Scientist: What kind of surface does this antibody Fv cover on its target, a bacterial STAS domain-containing protein?

The target sequence is: MLRITVMSQTKEEVVLKVEGRVSGADVELLEQEGTRYLRDAGRLTLDLTGVRFIDEAGLALLQRWSGERLTLRGGSPFVCALLAAHGLLSHEGGPHGG

The starting heavy and light variable domains are: VH: EVHLQQSGPELVKPGASVKMSCKTSGYTFSFPAVHWMKQSHGKSLEWIGGILPIKGSTTYNQKFKVRATLTVGRSSSTAYMDLRSLTSEDSAVYYCVRYMFTEDIQTQVWGAGTTVTVSS VL: DIVLTQSPGSLTVSLGQRATISCRASESVSYYGVNLLHWYQQKPGQSPKLLIYRASNLAFGIPARFNGSGSGTDFALTINPVEADDVATYFCQQQLKQPFTFGGGTKLEIK

This is the structural model for those sequences.
Amino acid sequence: MLRITVMSQTKEEVVLKVEGRVSGADVELLEQEGTRYLRDAGRLTLDLTGVRFIDEAGLALLQRWSGERLTLRGGSPFVCALLAAHGLLSHEGGPHGG
Amino acid sequence: EVHLQQSGPELVKPGASVKMSCKTSGYTFSFPAVHWMKQSHGKSLEWIGGILPIKGSTTYNQKFKVRATLTVGRSSSTAYMDLRSLTSEDSAVYYCVRYMFTEDIQTQVWGAGTTVTVSS
Amino acid sequence: DIVLTQSPGSLTVSLGQRATISCRASESVSYYGVNLLHWYQQKPGQSPKLLIYRASNLAFGIPARFNGSGSGTDFALTINPVEADDVATYFCQQQLKQPFTFGGGTKLEIK
Repeated sequence: MLRITVMSQTKEEVVLKVEGRVSGADVELLEQEGTRYLRDAGRLTLDLTGVRFIDEAGLALLQRWSGERLTLRGGSPFVCALLAAHGLLSHEGGPHGG
Repeated sequence: EVHLQQSGPELVKPGASVKMSCKTSGYTFSFPAVHWMKQSHGKSLEWIGGILPIKGSTTYNQKFKVRATLTVGRSSSTAYMDLRSLTSEDSAVYYCVRYMFTEDIQTQVWGAGTTVTVSS
Repeated sequence: DIVLTQSPGSLTVSLGQRATISCRASESVSYYGVNLLHWYQQKPGQSPKLLIYRASNLAFGIPARFNGSGSGTDFALTINPVEADDVATYFCQQQLKQPFTFGGGTKLEIK
């Protein structure tokens, strides 16, 4: 079950809190919601603190968004490892940025 | 249980291409990407790239990007690697690998490898 | 690319003793306290087998005599006590930054 909550929305950024599983048909829901908010904002930030799992379709969606306009925030060690294995981690939190 | 079946050994001449396969059997939705690794005899491993089968989204080690192409067969649960313009330095065992990411458990399934021999 | 340097290149220990293998990364492989460094065992003619993930977590089915430690740039794999079945080559791997890279390997032998 996927839940999406708008945490903040400005011209520069929309922050969405994502909870549960990013999988199956819910990936389409996340894509539709993210696209809708990006119409009015330049950047999408996903707070992944409440995410328990991301499937292949979810990872593909995040890879498509990961260019200029996506920031990922938070996540369990499991989710961080999953994202890292798919090239989705920013180095902003490490000792030295990439 | 999940198994990766890799195609058989290849003996080829310099300049040739090979297309090797990695078929997944068993339950797979917890194993999002197929990754490919090269291991020359007696050496360590090199990551070539990865592919997400559902959209064919790929990432590559730049060292291999010019000569390697990762694809998937949509209906057959099979990932492919096409490696072009082979030299003797490409003689190696090539593995496919899938990582399982469920809850806080991380594990991996490896194929048995495809041996490529490039004879001069 | 992040270079992983393993030491020693080969190691001979007596059955029942402790073996320690070092892996040093050219830059940190930690992301907000999560160490994206893994250890593998490879026996001749076989595929690599995951031993330790994220520096210190035992992979499924791996006996507790294997232990991973370290953070940031300095990591160790410890085998205690060493058993005959442990004769293999051991590799570290980082999965923080593409291209994902491996250490050069450490060959363990038992006397």

Colleague: It covers a mostly helical surface, along with neighboring loops. Leucines, alanines and a phenylalanine make much of it nonpolar, with charged and polar residues nearby. The structures and binding changes I describe all come from computational prediction, not measurement.

I call antibody residues heavy or light, numbered sequentially along each chain rather than by an antibody scheme. Each design is compared with its parent, the best design up to that point.

Scientist: Does binding get worse or better with heavy K55A?

Colleague: Better, the prediction says. Heavy Lys55, in CDR-H2, puts its positive charge near target Arg64. Alanine removes that charge, and its backbone forms a hydrogen bond to target Glu56. Relief from repulsion probably helps, along with that bond, even though heavy Ile54 loses contact with target Ala57 and light Arg54 with target Ala81. This design becomes the parent.

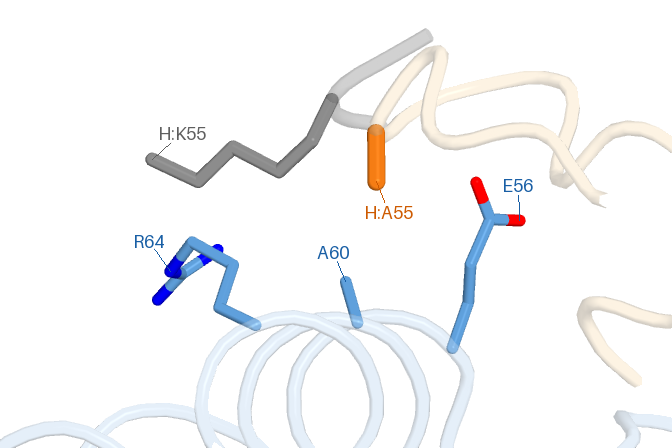
Heavy K55A is shown with the old side chain in gray, the new one in orange, and target Glu56, Ala60 and Arg64 in blue. In every panel, a dashed line is a polar contact in that particular model; the description keeps to bonds found in a majority of the models.

Scientist: How does binding shift, if at all, with light L36F?

Colleague: Predicted binding shifts sharply downward. Light Leu36, in CDR-L1, rests against target Ala81 and Ala84. Phenylalanine keeps those contacts and reaches target Cys80 and Leu89, while light Val34 loses Cys80. The ring may crowd a spot that leucine already fits, so touching more of the target need not help. Leucine stays.

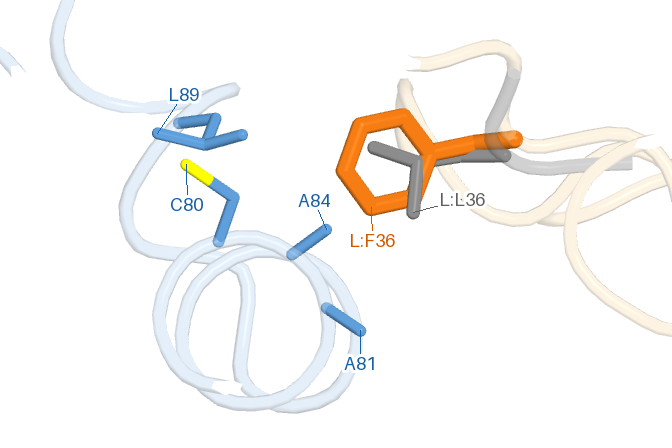
Light L36F is shown with target Cys80, Ala81, Ala84 and Leu89.

Scientist: Is heavy A55V an improvement?

Colleague: No, modelled binding is about the same. Valine preserves the backbone hydrogen bond to target Glu56 and adds contact with target Ala60. That suggests the earlier gain comes from shedding lysine and making the backbone bond, with extra nonpolar bulk adding little. Alanine is retained.

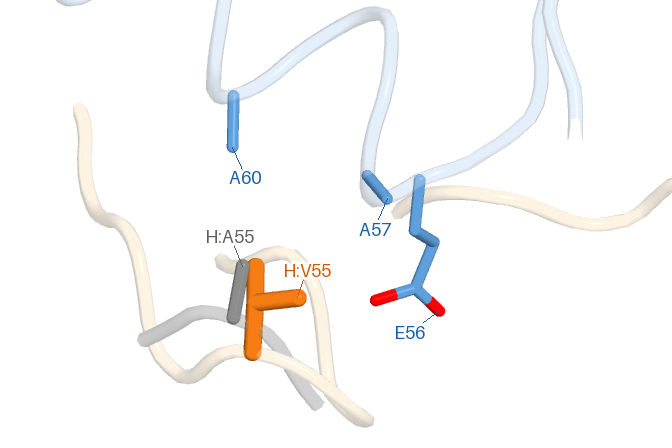
Heavy A55V appears beside target Glu56, Ala57 and Ala60.

Scientist: Describe how heavy F101I binds compared with the parent.

Colleague: It is predicted to bind more tightly. Heavy Phe101, in CDR-H3, lies on a hydrophobic helical patch formed by target Phe78, Ala81, Leu82 and Ala85. Isoleucine gives up Ala85 but keeps the rest. My inference is that a compact, branched side chain fits this patch better than a broad ring. The substitution is carried forward.

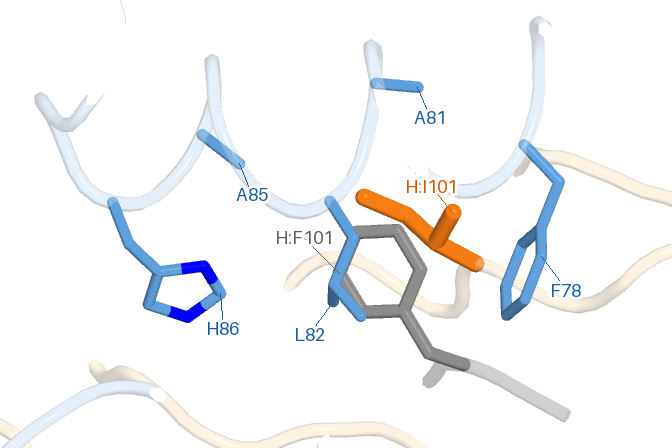
Heavy F101I is drawn with target Phe78, Ala81, Leu82, Ala85 and His86.

Scientist: Can you tell me whether light R54K makes binding worse or better?

Colleague: Worse, by prediction. Light Arg54, in CDR-L2, leans on target Pro77, which lysine only grazes. Light Val34 also loses Pro77, and heavy Pro32 loses target Leu59. New contacts elsewhere, including heavy Phe31 with target Leu82, apparently don't compensate. Since the charge is unchanged, arginine's reach and flat end may be what matter. It stays.

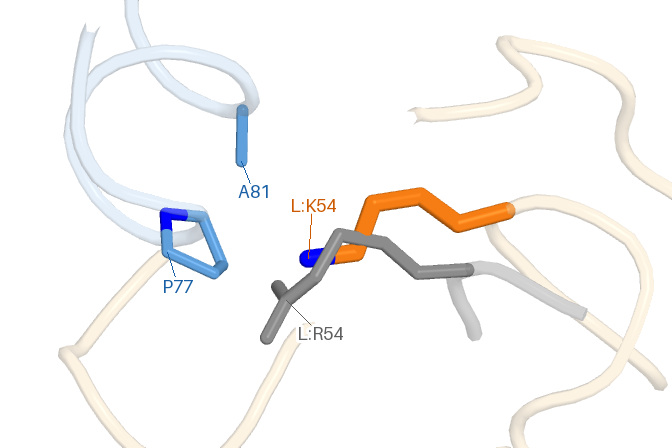
Light R54K appears with target Pro77 and Ala81.

Scientist: Is there any shift in binding with light L96I?

Colleague: The computed binding doesn't shift appreciably. Either side chain at this CDR-L3 position meets target Leu89, which seems to accept both hydrophobic shapes. Elsewhere, light Leu36 picks up target Leu89 and heavy Pro32 drops target Leu59. The parent is unchanged.

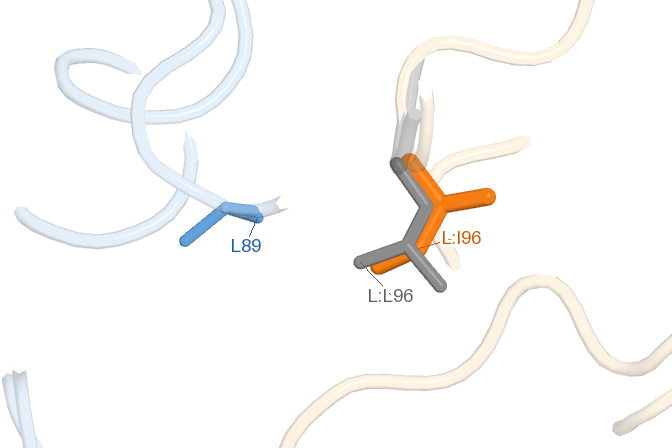
Light L96I is shown beside target Leu89.

Scientist: Does light L36R represent an improvement?

Colleague: No, a large predicted regression. In this parent, light Leu36 touches target Ala84. With arginine, the antibody can't be placed reliably on the target, so I have no new contacts to interpret. A long, charged side chain is plausibly a poor match for this nonpolar helix face. Leucine is kept.

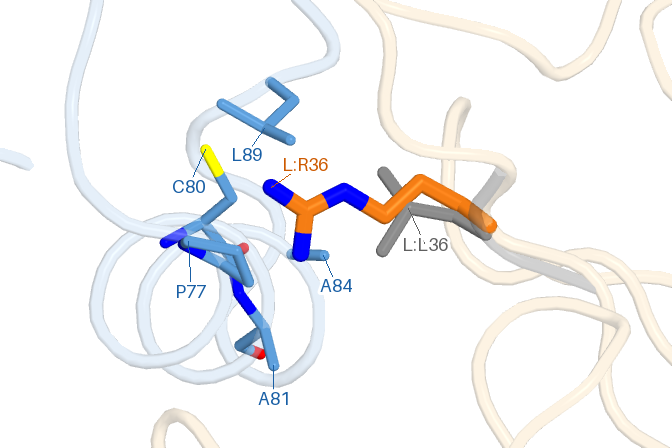
Light L36R is laid onto the parent's pose, with target Pro77, Cys80, Ala81, Ala84 and Leu89.

Scientist: How does heavy T102E compare with the parent?

Colleague: It is expected to bind more weakly. Threonine and glutamate at this CDR-H3 position both just brush target Phe78, but the substitution costs neighboring heavy Glu103 its contact with that ring. Adjacent negative charges might unsettle the loop. Threonine remains.

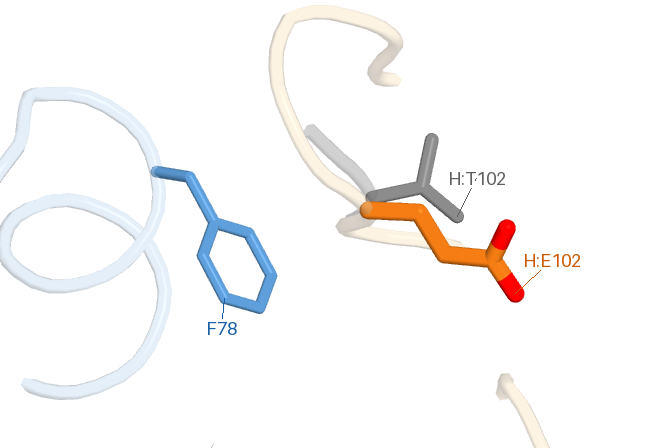
Heavy T102E is drawn near target Phe78.

Scientist: Does binding get worse or better with light Y32S?

Colleague: Most likely neither, going by the prediction. Light Tyr32, in CDR-L1, sits against target Gly74. Serine hardly reaches it, but light Tyr31 gains a hydrogen bond to that glycine's backbone. The changes may offset each other, or the ring may contribute little to begin with. The parent stands.

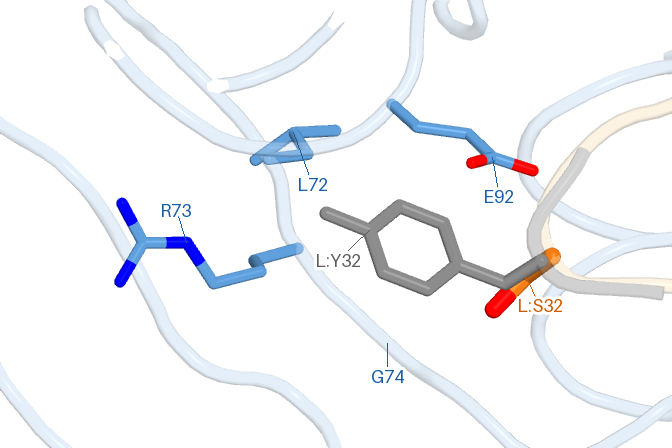
Light Y32S appears with target Leu72, Arg73, Gly74 and Glu92.

Scientist: And how does binding shift, if at all, with light Y32Q?

Colleague: It shifts upward in the prediction. Glutamine keeps tyrosine's close contact with target Gly74 and adds a hydrogen bond to its backbone. Glycine has no side chain to shield its backbone, and glutamine seems to combine a suitable polar group with the reach serine lacks. Meanwhile, light Phe100 gains target Ala84 and heavy Pro32 loses target His86. This is the new parent.

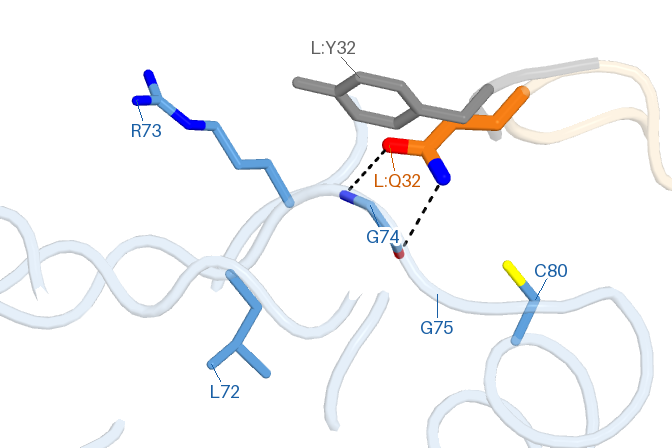
Light Y32Q is shown with target Leu72, Arg73, Gly74, Gly75 and Cys80.

Scientist: Does light Y31W improve binding?

Colleague: No, it is predicted to be neither better nor worse. Light Tyr31, in CDR-L1, contacts target Cys80 and Leu89, and in this parent it hydrogen bonds to the backbone of target Leu72. Tryptophan retains the packing without the bond. Perhaps the bond matters little, or the larger ring makes up for it. Tyrosine stays.

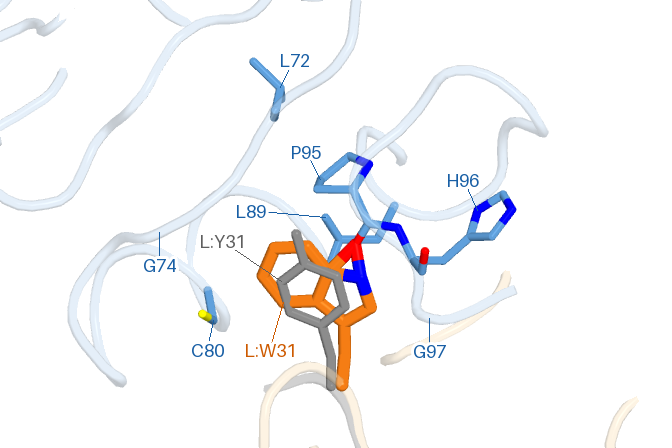
Light Y31W is drawn among target residues including Leu72, Gly74, Cys80 and Leu89.

Scientist: Describe how heavy S30D binds relative to the parent.

Colleague: As modelled, it binds much as the parent does. Serine and aspartate alike only skim target Phe53 from CDR-H1, and the new charge finds no salt bridge. Heavy Phe29 gains contact with target Asp55, without evident benefit. The substitution isn't adopted.

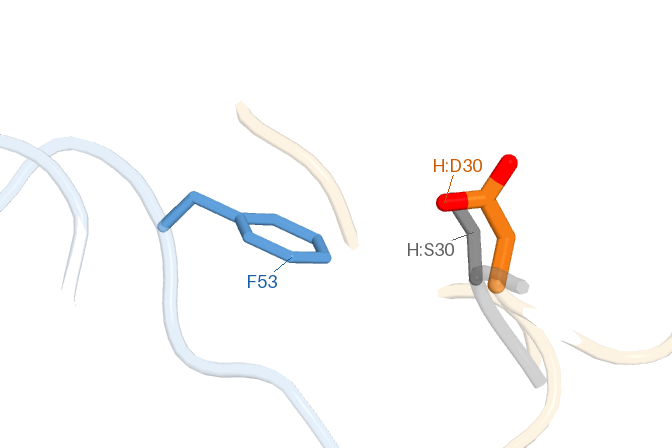
Heavy S30D appears near target Phe53.

Scientist: On the current parent, does light L36F make binding worse or better?

Colleague: Predicted binding is worse. Light Leu36 now rests on target Ala81, and phenylalanine again spreads across target Cys80, Ala81, Ala84 and Leu89. Light Val34 again loses Cys80, while heavy Phe29 and Pro32 lose target Phe53 and Glu56, respectively. Extra bulk may nudge the whole antibody out of position, which would fit the arginine result too. Leucine remains.

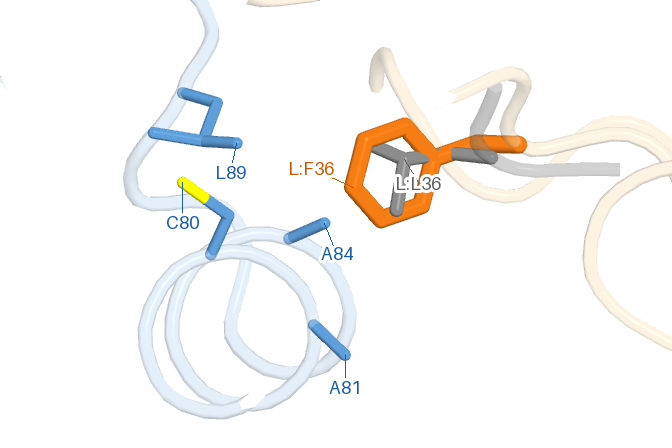
Light L36F is shown in this parent with target Cys80, Ala81, Ala84 and Leu89.

Scientist: Which way, if either, does binding shift with light F100L?

Colleague: Steeply downward, according to the prediction. Light Phe100, in CDR-L3, covers target Ala84 and Ala85, whereas leucine makes no consistent target contact. Other contacts rearrange, with light Leu36 losing target Ala81, light Arg54 gaining it, and heavy Phe29 and Pro32 losing target Phe53 and Glu56. Alanines project so little that it probably takes the ring to reach them from here. Phenylalanine is kept.

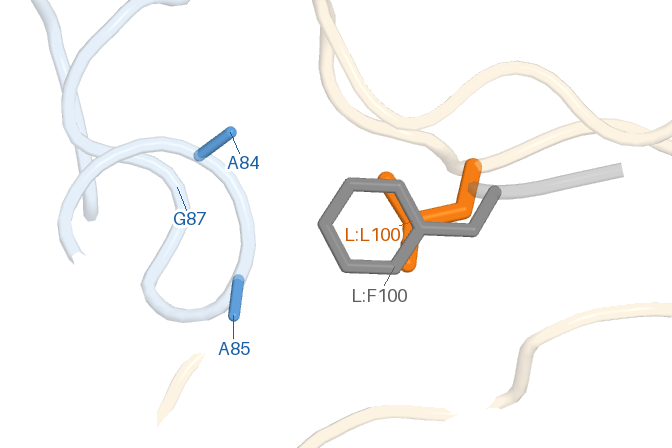
Light F100L is drawn with target Ala84, Ala85 and Gly87.

Scientist: Is light Q98V an improvement?

Colleague: No, computed binding stays about level. Light Gln98, in CDR-L3, lies against target Gly87, while valine has only glancing contact with target Gly87 and Ser90. Heavy Pro32 and Leu52 gain target His86, and light Phe100 loses target Ala84. The glutamine's contact appears replaceable, but the parent is retained.

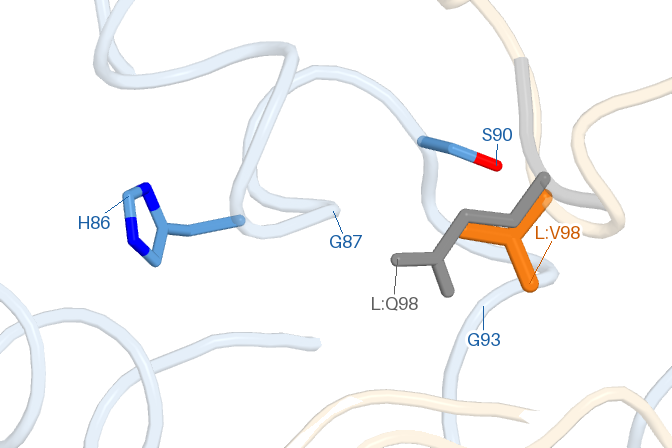
Light Q98V appears with target His86, Gly87, Ser90 and Gly93.

Scientist: How does heavy E103D bind compared with the parent?

Colleague: More weakly, the prediction indicates. Heavy Glu103, in CDR-H3, forms a salt bridge with target Arg52 and touches target Phe78. Aspartate keeps the Phe78 contact but loses the bridge, presumably because it is one carbon shorter. Several other contacts change, including the loss of heavy Phe29 against target Phe53, so the bridge may not be the whole explanation. Glutamate stays.

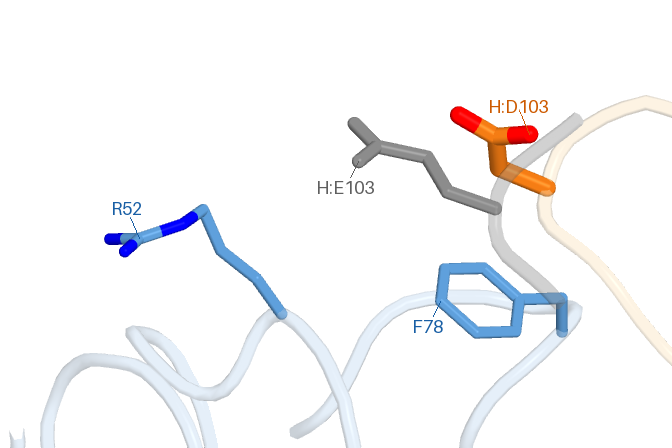
Heavy E103D is shown with target Arg52 and Phe78.

Scientist: Does binding get worse or better with light K97V?

Colleague: Neither is expected. Light Lys97, in CDR-L3, scarcely meets target Ser90, and valine has no stable contact with the target. There seems to be little to gain or lose in this exchange, and the parent stands.

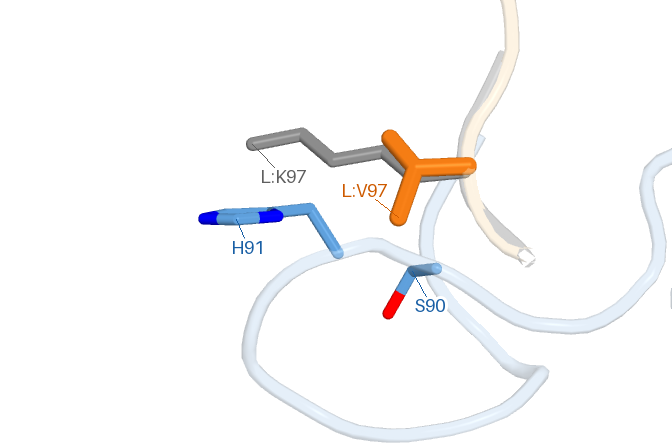
Light K97V is drawn near target Ser90 and His91.

Scientist: Which design comes out best overall?

Colleague: The one carrying heavy K55A + heavy F101I + light Y32Q. It is predicted to bind far better than the starting design, and its interface is modelled with confidence.

Its sequence is: VH: EVHLQQSGPELVKPGASVKMSCKTSGYTFSFPAVHWMKQSHGKSLEWIGGILPIAGSTTYNQKFKVRATLTVGRSSSTAYMDLRSLTSEDSAVYYCVRYMITEDIQTQVWGAGTTVTVSS VL: DIVLTQSPGSLTVSLGQRATISCRASESVSYQGVNLLHWYQQKPGQSPKLLIYRASNLAFGIPARFNGSGSGTDFALTINPVEADDVATYFCQQQLKQPFTFGGGTKLEIK

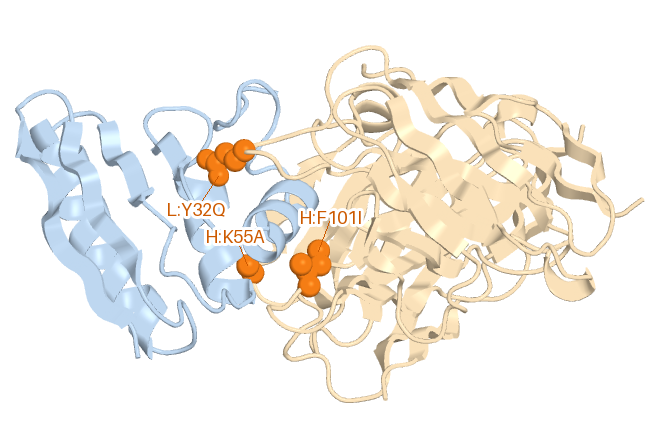
The whole complex shows the target in pale blue and the antibody in pale orange, with the side chains of heavy K55A + heavy F101I + light Y32Q as orange spheres.

Scientist: So what does this target want from a binder?

Colleague: The predictions favor closely fitted hydrophobic side chains along the target helix that carries Phe78, Ala81, Leu82, Ala84 and Ala85. The preferred size depends on the position: branched isoleucine at heavy 101, leucine at light 36 and an aromatic ring at light 100. Light Arg54 suits target Pro77 better than lysine does, while either tyrosine or tryptophan at light 31 can cover target Cys80 and Leu89.

Around that patch, they favor polar groups long enough to meet their partners, with heavy Glu103 reaching target Arg52 and light Gln32 reaching the backbone of target Gly74. Heavy 55 does well with a small, uncharged residue whose backbone bonds to target Glu56.

They argue against a positive charge near target Arg64, a bulkier or charged residue at light 36, glutamate at heavy 102, and shorter side chains at light 100 or heavy 103. The substitutions at heavy 30 and light 96, 97 and 98 make little predicted difference. Across this surface, fit and reach appear to matter more than simply adding contacts.